Designing a minibinder for a Bacillales SMI1/KNR4 family protein

Target, an SMI1/KNR4 family protein: MIFEKISFYPGKITYEDFDIDINKPLDFEDDGLKEDMFKVQYPDNFILDIGWYSGVNKFNIYIIKDFDWDNPIKKTECDLVDLYSKTETYAVYIRDLLSN

Starting binder: VVVYTPGELAERRYKFRRLLDEGEYQYRAAVASGEATPAELERIIRFEERKARRYAPDLTEFRALLEARIAQ

In silico complex, binder last:
Amino acid sequence: MIFEKISFYPGKITYEDFDIDINKPLDFEDDGLKEDMFKVQYPDNFILDIGWYSGVNKFNIYIIKDFDWDNPIKKTECDLVDLYSKTETYAVYIRDLLSN
Amino acid sequence: VVVYTPGELAERRYKFRRLLDEGEYQYRAAVASGEATPAELERIIRFEERKARRYAPDLTEFRALLEARIAQ
Repeated sequence: MIFEKISFYPGKITYEDFDIDINKPLDFEDDGLKEDMFKVQYPDNFILDIGWYSGVNKFNIYIIKDFDWDNPIKKTECDLVDLYSKTETYAVYIRDLLSN
Repeated sequence: VVVYTPGELAERRYKFRRLLDEGEYQYRAAVASGEATPAELERIIRFEERKARRYAPDLTEFRALLEARIAQ
């Protein structure tokens, strides 16, 4: 699993479909690059969501509160090389919000 | 019959809308570059429809909505 060393506590991974070879250059026509690739459900209706969006050819990482997809708490676009670190940063952010 | 929660519906509507936006953007880019042939439009529609199948109950609806956007 690509995020094996990241703690998502207190969230629970509810969807994971990373069917791509991260050790090779990305093939933008790969069916594994899709909008639904990884999701973590947290208390208080926070969601961490990751997918690939072909309109920008980037991973998009979202923090969504109360299902308000039109107004994400945080959103970023990144290439594969930054995906791990940005995902960890977002997971830490949610955890810190829930701890206060 | 699949029943979605309000939250699941919100996500599905968002991602469906993102795919319409992407198709429209690709078409507008093709027009700007002088490459907006009927064949290129069909390729754009089929590419986005393949992805939209997970969010749209009716692919005919997706195509009609995208075509309406680009006709404007």

All structures and binding outcomes here are predictions from modeled interfaces, not measurements.

1. The first variant, with E11A, Y14F, R17Y and L19I in the binder's helix 1, came out ahead in the prediction and became the running best. A11 still touched target W69, giving up a salt bridge to target K39 but escaping the like charges of D36 and D49. F14 kept its aromatic contacts with target Y62 and W69, without the hydrogen bond to Y62. Y17 lost the salt bridge to target D70, while I19 settled against target E35. Relief of repulsion may have helped, but no mutation was isolated.

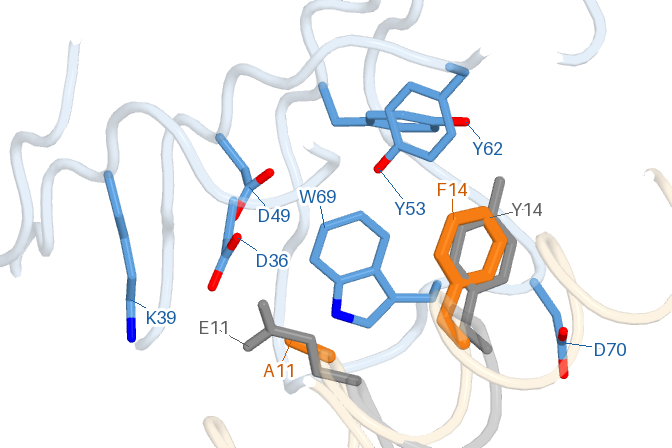
Y14F and E11A near target D36, K39, D49, Y62 and W69, with old side chains gray, new ones orange and target residues blue. Each close-up shows one of several predicted models, with close polar atoms joined by dashes; the text counts only contacts that most of the models share.

2. F14L, R43Q, F47L and E48Q were strongly disfavored by the calculation, which found no reliable binding arrangement. The variant removed the rings that had met target Y62 and W69 (F14) and E29 and S54 (F47), along with R43's salt bridge to E29. Any of these losses could have mattered.

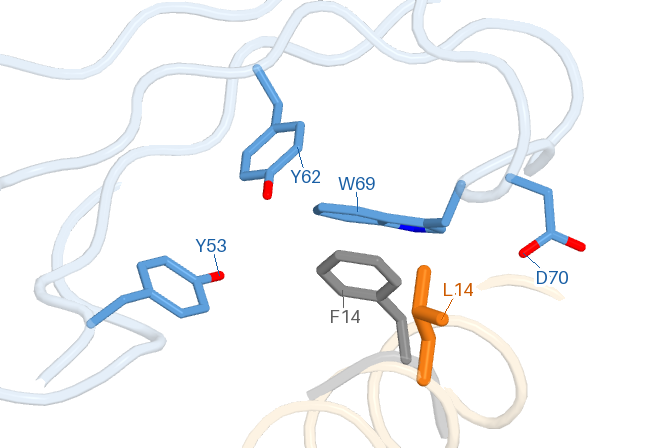
F14L overlaid on the earlier pose, near target Y53, Y62 and W69.

3. With A11E, I19L, E40N and A56G, the binder fell far behind in the prediction. E11 regained its salt bridge to target K39 but again sat near D36 and D49, a plausible cost. L19 still touched target E35, and positions 40 and 56 stayed off the interface. Binder E22 and Y55 lost hydrogen bonds to target G55 and the E35 side chain, respectively.

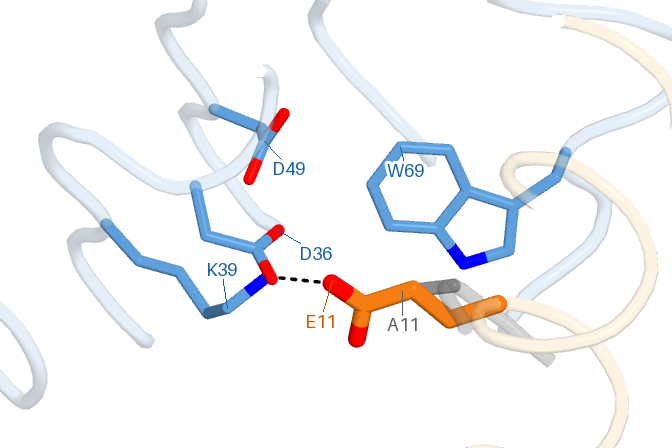
A11E among target D36, K39, D49 and W69.

4. K15E, Q26L, K51M and Y55L gave a variant far inferior by the score, with no dependable pose. Binder K15 and K51 had formed salt bridges with target D49 and E35, and Y55 had hydrogen-bonded to E35 and D36. Stripping these partners from an acidic surface, and adding another acid, probably suited it poorly.

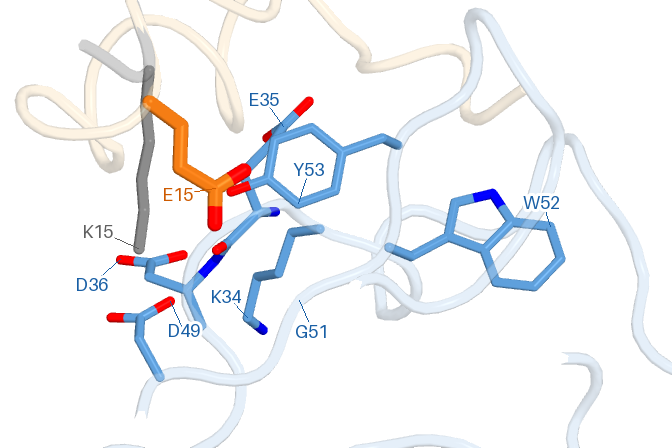
K15E overlaid on the earlier pose, near target E35, D36 and D49.

5. The calculation heavily disfavored G7F with Q26L and could not place the binder with confidence. G7 had only grazed target F67, and Q26 target S54 and G55. A bulky ring may not fit where glycine sat, but such faint contacts explain little.

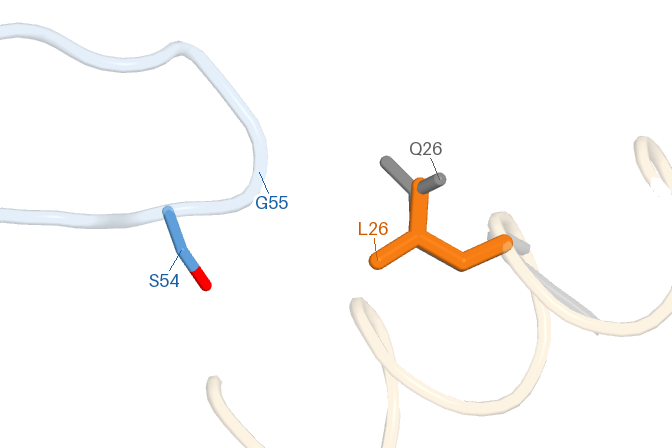
Q26L overlaid on the earlier pose, beside target S54 and G55.

6. A11E and F14Y, which restored two starting residues, came out behind in the prediction. The salt bridge to target K39 and the hydrogen bond to target Y62 returned, but so did E11's proximity to target D49. Binder K15 again lay near the like-charged K39, and Y55 lost its hydrogen bond to the target E35 side chain. A11 and F14 were thus preferred as a pair, despite their less polar contacts.

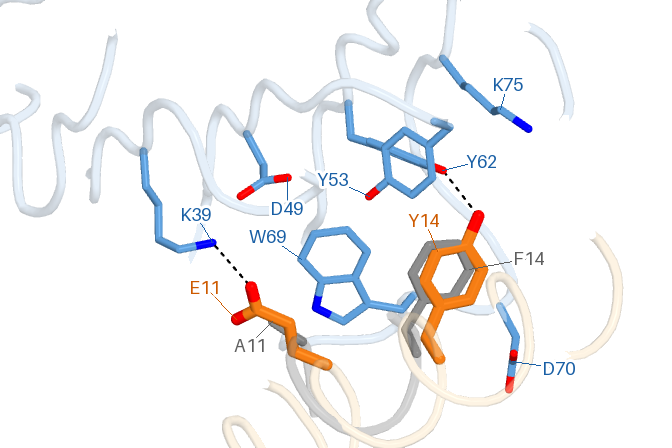
F14Y and A11E near target K39, D49, Y62 and W69.

7. F47Y and R54K, both in helix 2, proved far inferior by the score and left the pose uncertain. F47 had rested against target E29 and S54, and R54 against target K34. Both mutations were conservative, and the old contacts do not explain so large a drop.

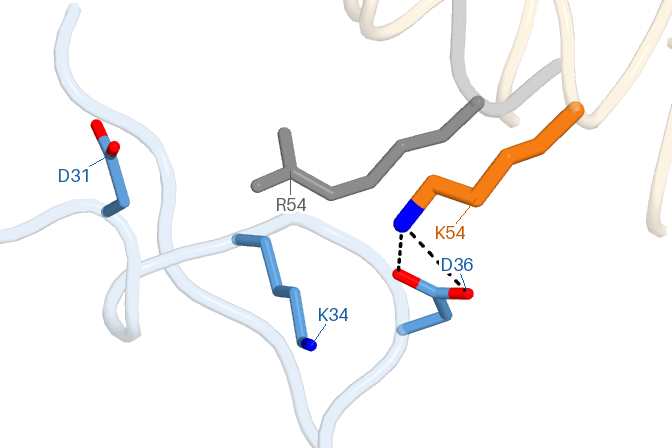
R54K near target D31, K34 and D36.

8. R43E with E48R finished about level with the running best in the prediction, and was not kept. Position 43 lost its salt bridge to target E29, while R48 gained a hydrogen bond to target S54. Binder K51 switched its own hydrogen bond from S54 to the target L33 backbone. Gain and loss may have canceled.

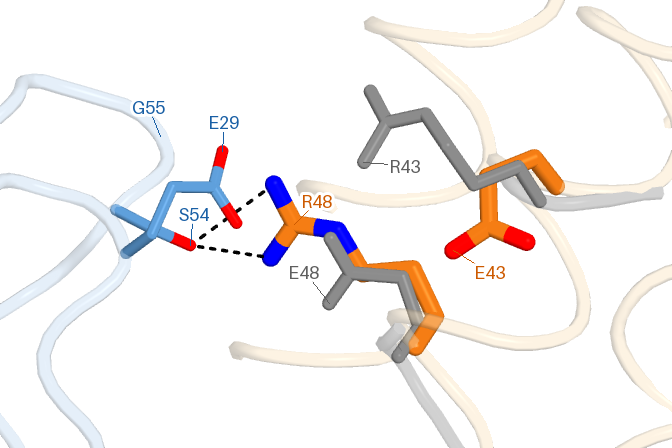
E48R and R43E near target E29, S54 and G55.

9. R18M and Y55H were disfavored by the calculation. R18 had lain against target Y53 and hydrogen-bonded to N60 and Y62, whereas methionine held none of these contacts. The smaller H55 still reached target E35 and D36, but lacked tyrosine's hydrogen bonds to their backbone and to the D36 side chain. Either loss could account for the decline.

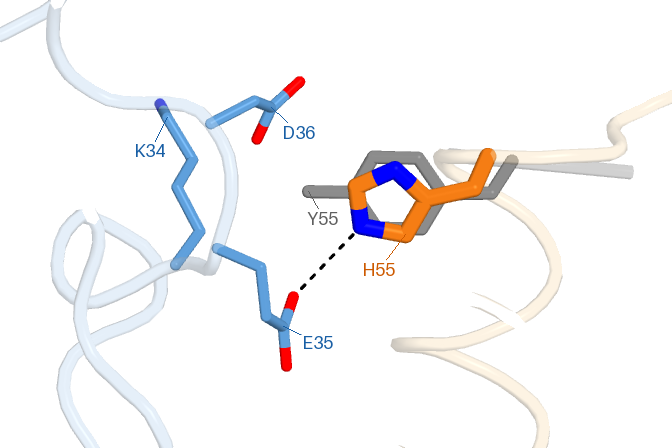
Y55H beside target K34, E35 and D36.

10. A11I, R18V, E22M and K51Y put the binder far behind in the prediction, without a trustworthy pose. The variant added bulk beside target W69 and removed side chains that had hydrogen-bonded to target N60 and Y62 (R18), S54 and G55 (E22), and S54 (K51). K51's salt bridge to target E35 went too, so no single cause stood out.

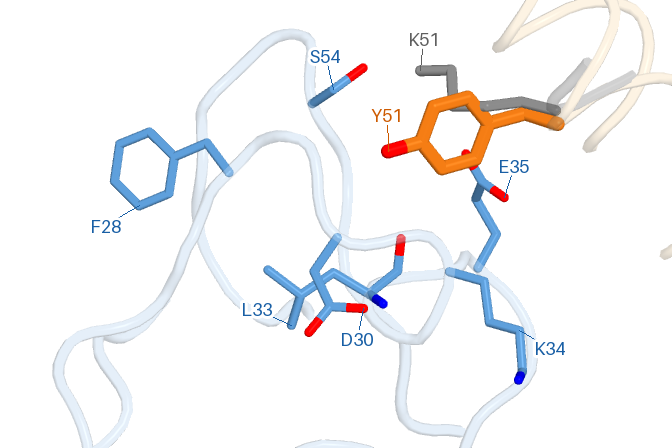
K51Y overlaid on the earlier pose, near target L33, E35 and S54.

11. E48Y alone was superior by the score and became the running best. Glutamate had only brushed target S54; tyrosine hydrogen-bonded to it, and binder K51 turned to the target L33 backbone. R48 had produced the same pattern in variant 8 without a net gain, so either the ring offered something more or R43E had masked a benefit there.

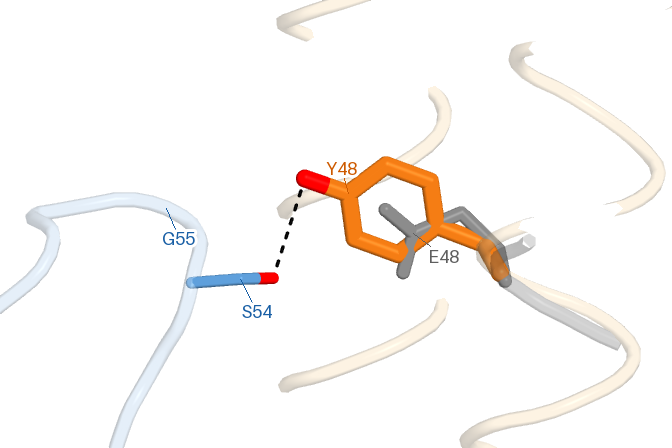
E48Y beside target S54 and G55.

12. The calculation favored Y25N in helix 1 with A56S in a loop, and both were carried forward. Neither position held a lasting contact with the target, before or after. Binder Y48 now leaned against target S54 instead of hydrogen-bonding to it. The contacts do not explain the gain, which may have come through the binder's own shape.

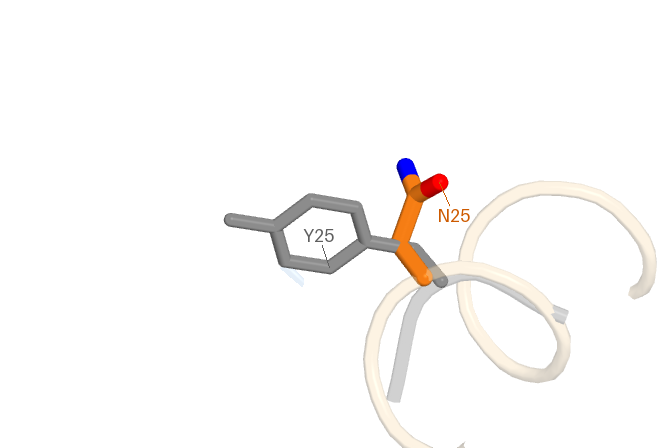
Y25N, with no target residue close enough to be drawn.

13. On its own, R18L came out far behind in the prediction. Leucine preserved the contact with target Y53 but could not hydrogen-bond to N60 or Y62, and binder A10 lost touch with target F67. Arginine's long, polar side chain therefore seemed important, consistent with the methionine and valine variants, although the contacts do not show why variant 9 suffered less.

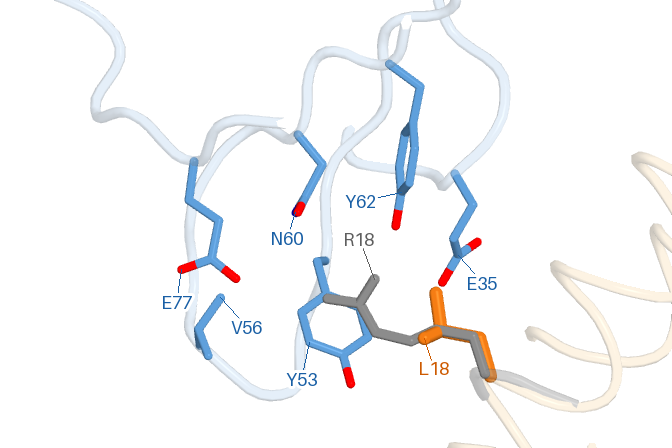
R18L near target Y53, N60 and Y62.

14. F14L with E22Q was far inferior by the score, and no convincing pose emerged. F14 had lain against target Y62 and W69. E22, though near the like-charged target E35, had touched Y53 and hydrogen-bonded to the G55 backbone. F14L also appeared in variant 2, making the lost ring a suspect without clearing E22Q.

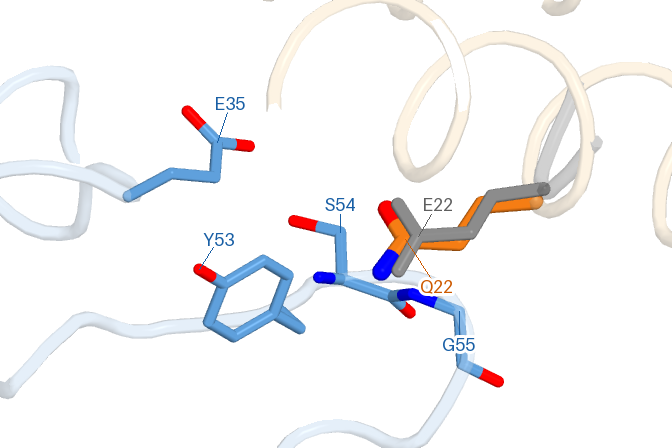
E22Q overlaid on the earlier pose, near target E35, Y53 and G55.

15. F14R and I19L were sharply disfavored by the calculation, again with no settled placement. A flexible, charged side chain replaced the ring against target Y62 and W69, while the residue touching target E35 changed only its branching. The first looked more disruptive, but I19L had also been part of the large drop in variant 3.

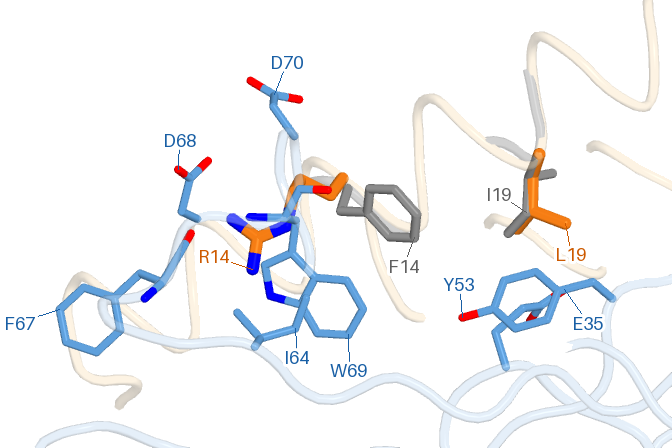
F14R and I19L overlaid on the earlier pose, near target E35, Y53 and W69.

16. Combining E8A, F14T, K51Y and R54K left the variant far behind in the prediction, and in a different pose. A8 and T14 made no stable target contact. Y51 left target L33, E35 and S54 for Y15, D36, K39 and D49, while K54 hydrogen-bonded to target Y15 and the E35 and D36 backbone. These new contacts apparently could not replace the original fit.

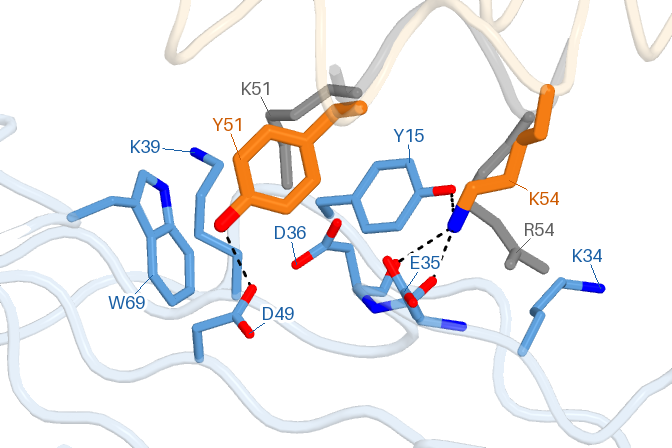
K51Y and R54K near target Y15, E35, D36, K39 and D49, with the old binder laid onto the new pose.

17. By the score, G7S with K15Q was far inferior, and its docking was unresolved. G7 had been marginal to target F67, whereas K15 had hydrogen-bonded to the target E35 backbone and formed a salt bridge with D49. Losing that positive charge was a likely cause, echoing variant 4, though neither mutation was tested alone.

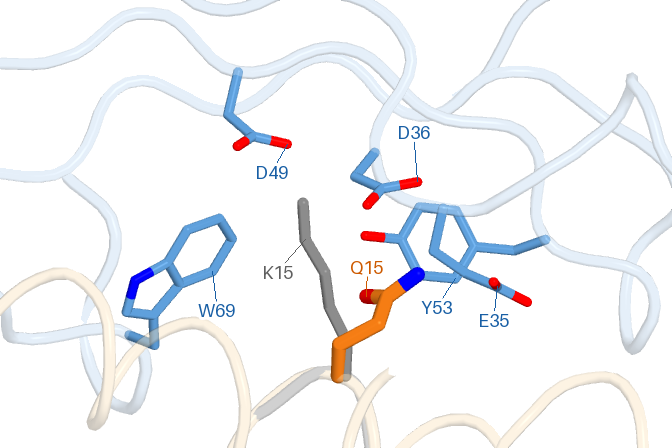
K15Q overlaid on the earlier pose, near target E35, D36 and D49.

18. K51I and Y55W fell far behind in the prediction and yielded no credible pose. Isoleucine could supply neither K51's salt bridge to target E35 nor its hydrogen bond to the L33 backbone. Tryptophan was bulkier than Y55 and lacked its hydroxyl, probably disturbing the hydrogen bonds with target E35 and D36.

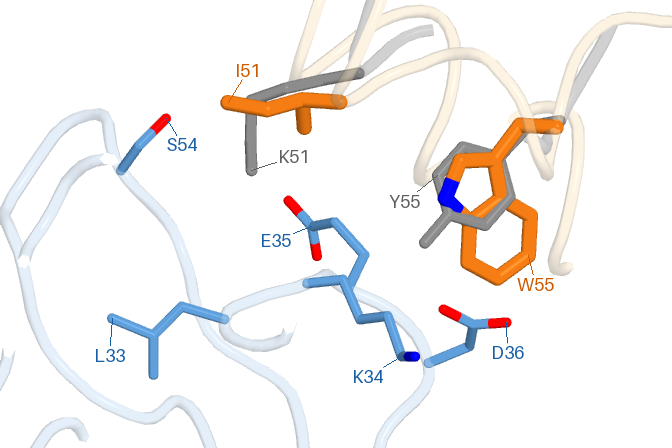
Y55W and K51I near target L33, E35, D36 and S54.

The overall best was variant 12, which carried E11A, Y14F, R17Y, L19I, Y25N, E48Y and A56S. It was far superior to the starting binder by the score, with a confidently predicted interface.

Final binder: VVVYTPGELAARRFKFYRILDEGENQYRAAVASGEATPAELERIIRFYERKARRYSPDLTEFRALLEARIAQ

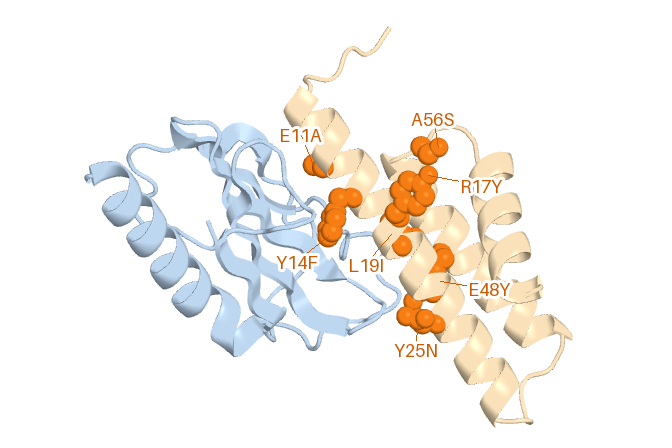
The final complex, with the target pale blue, the binder pale orange and side chains that differ from the start as orange spheres.

On helix 1, the predictions favored a small, neutral residue at binder position 11 and phenylalanine at 14, against the target's aromatic W69 and Y62. They favored arginine at 18 for hydrogen bonds to target N60 and Y62, and kept K15 for target D49, I19 against E35 and E22 against G55. On helix 2, they favored tyrosine at 48 beside target S54, and retained F47 there too, K51 and R54 for the acidic target E35 and D36, and Y55 for hydrogen bonds to that same loop. Binder R43 and R50 added salt bridges to target E29 and D31.

The predictions argued against acids at binder positions 11 and 15, non-aromatic residues at 14, hydrophobic replacements for R18, and giving up K51 or Y55. Only the preferences at 18 and 48 rested on single mutations; the rest were inferred from combinations and modeled contacts.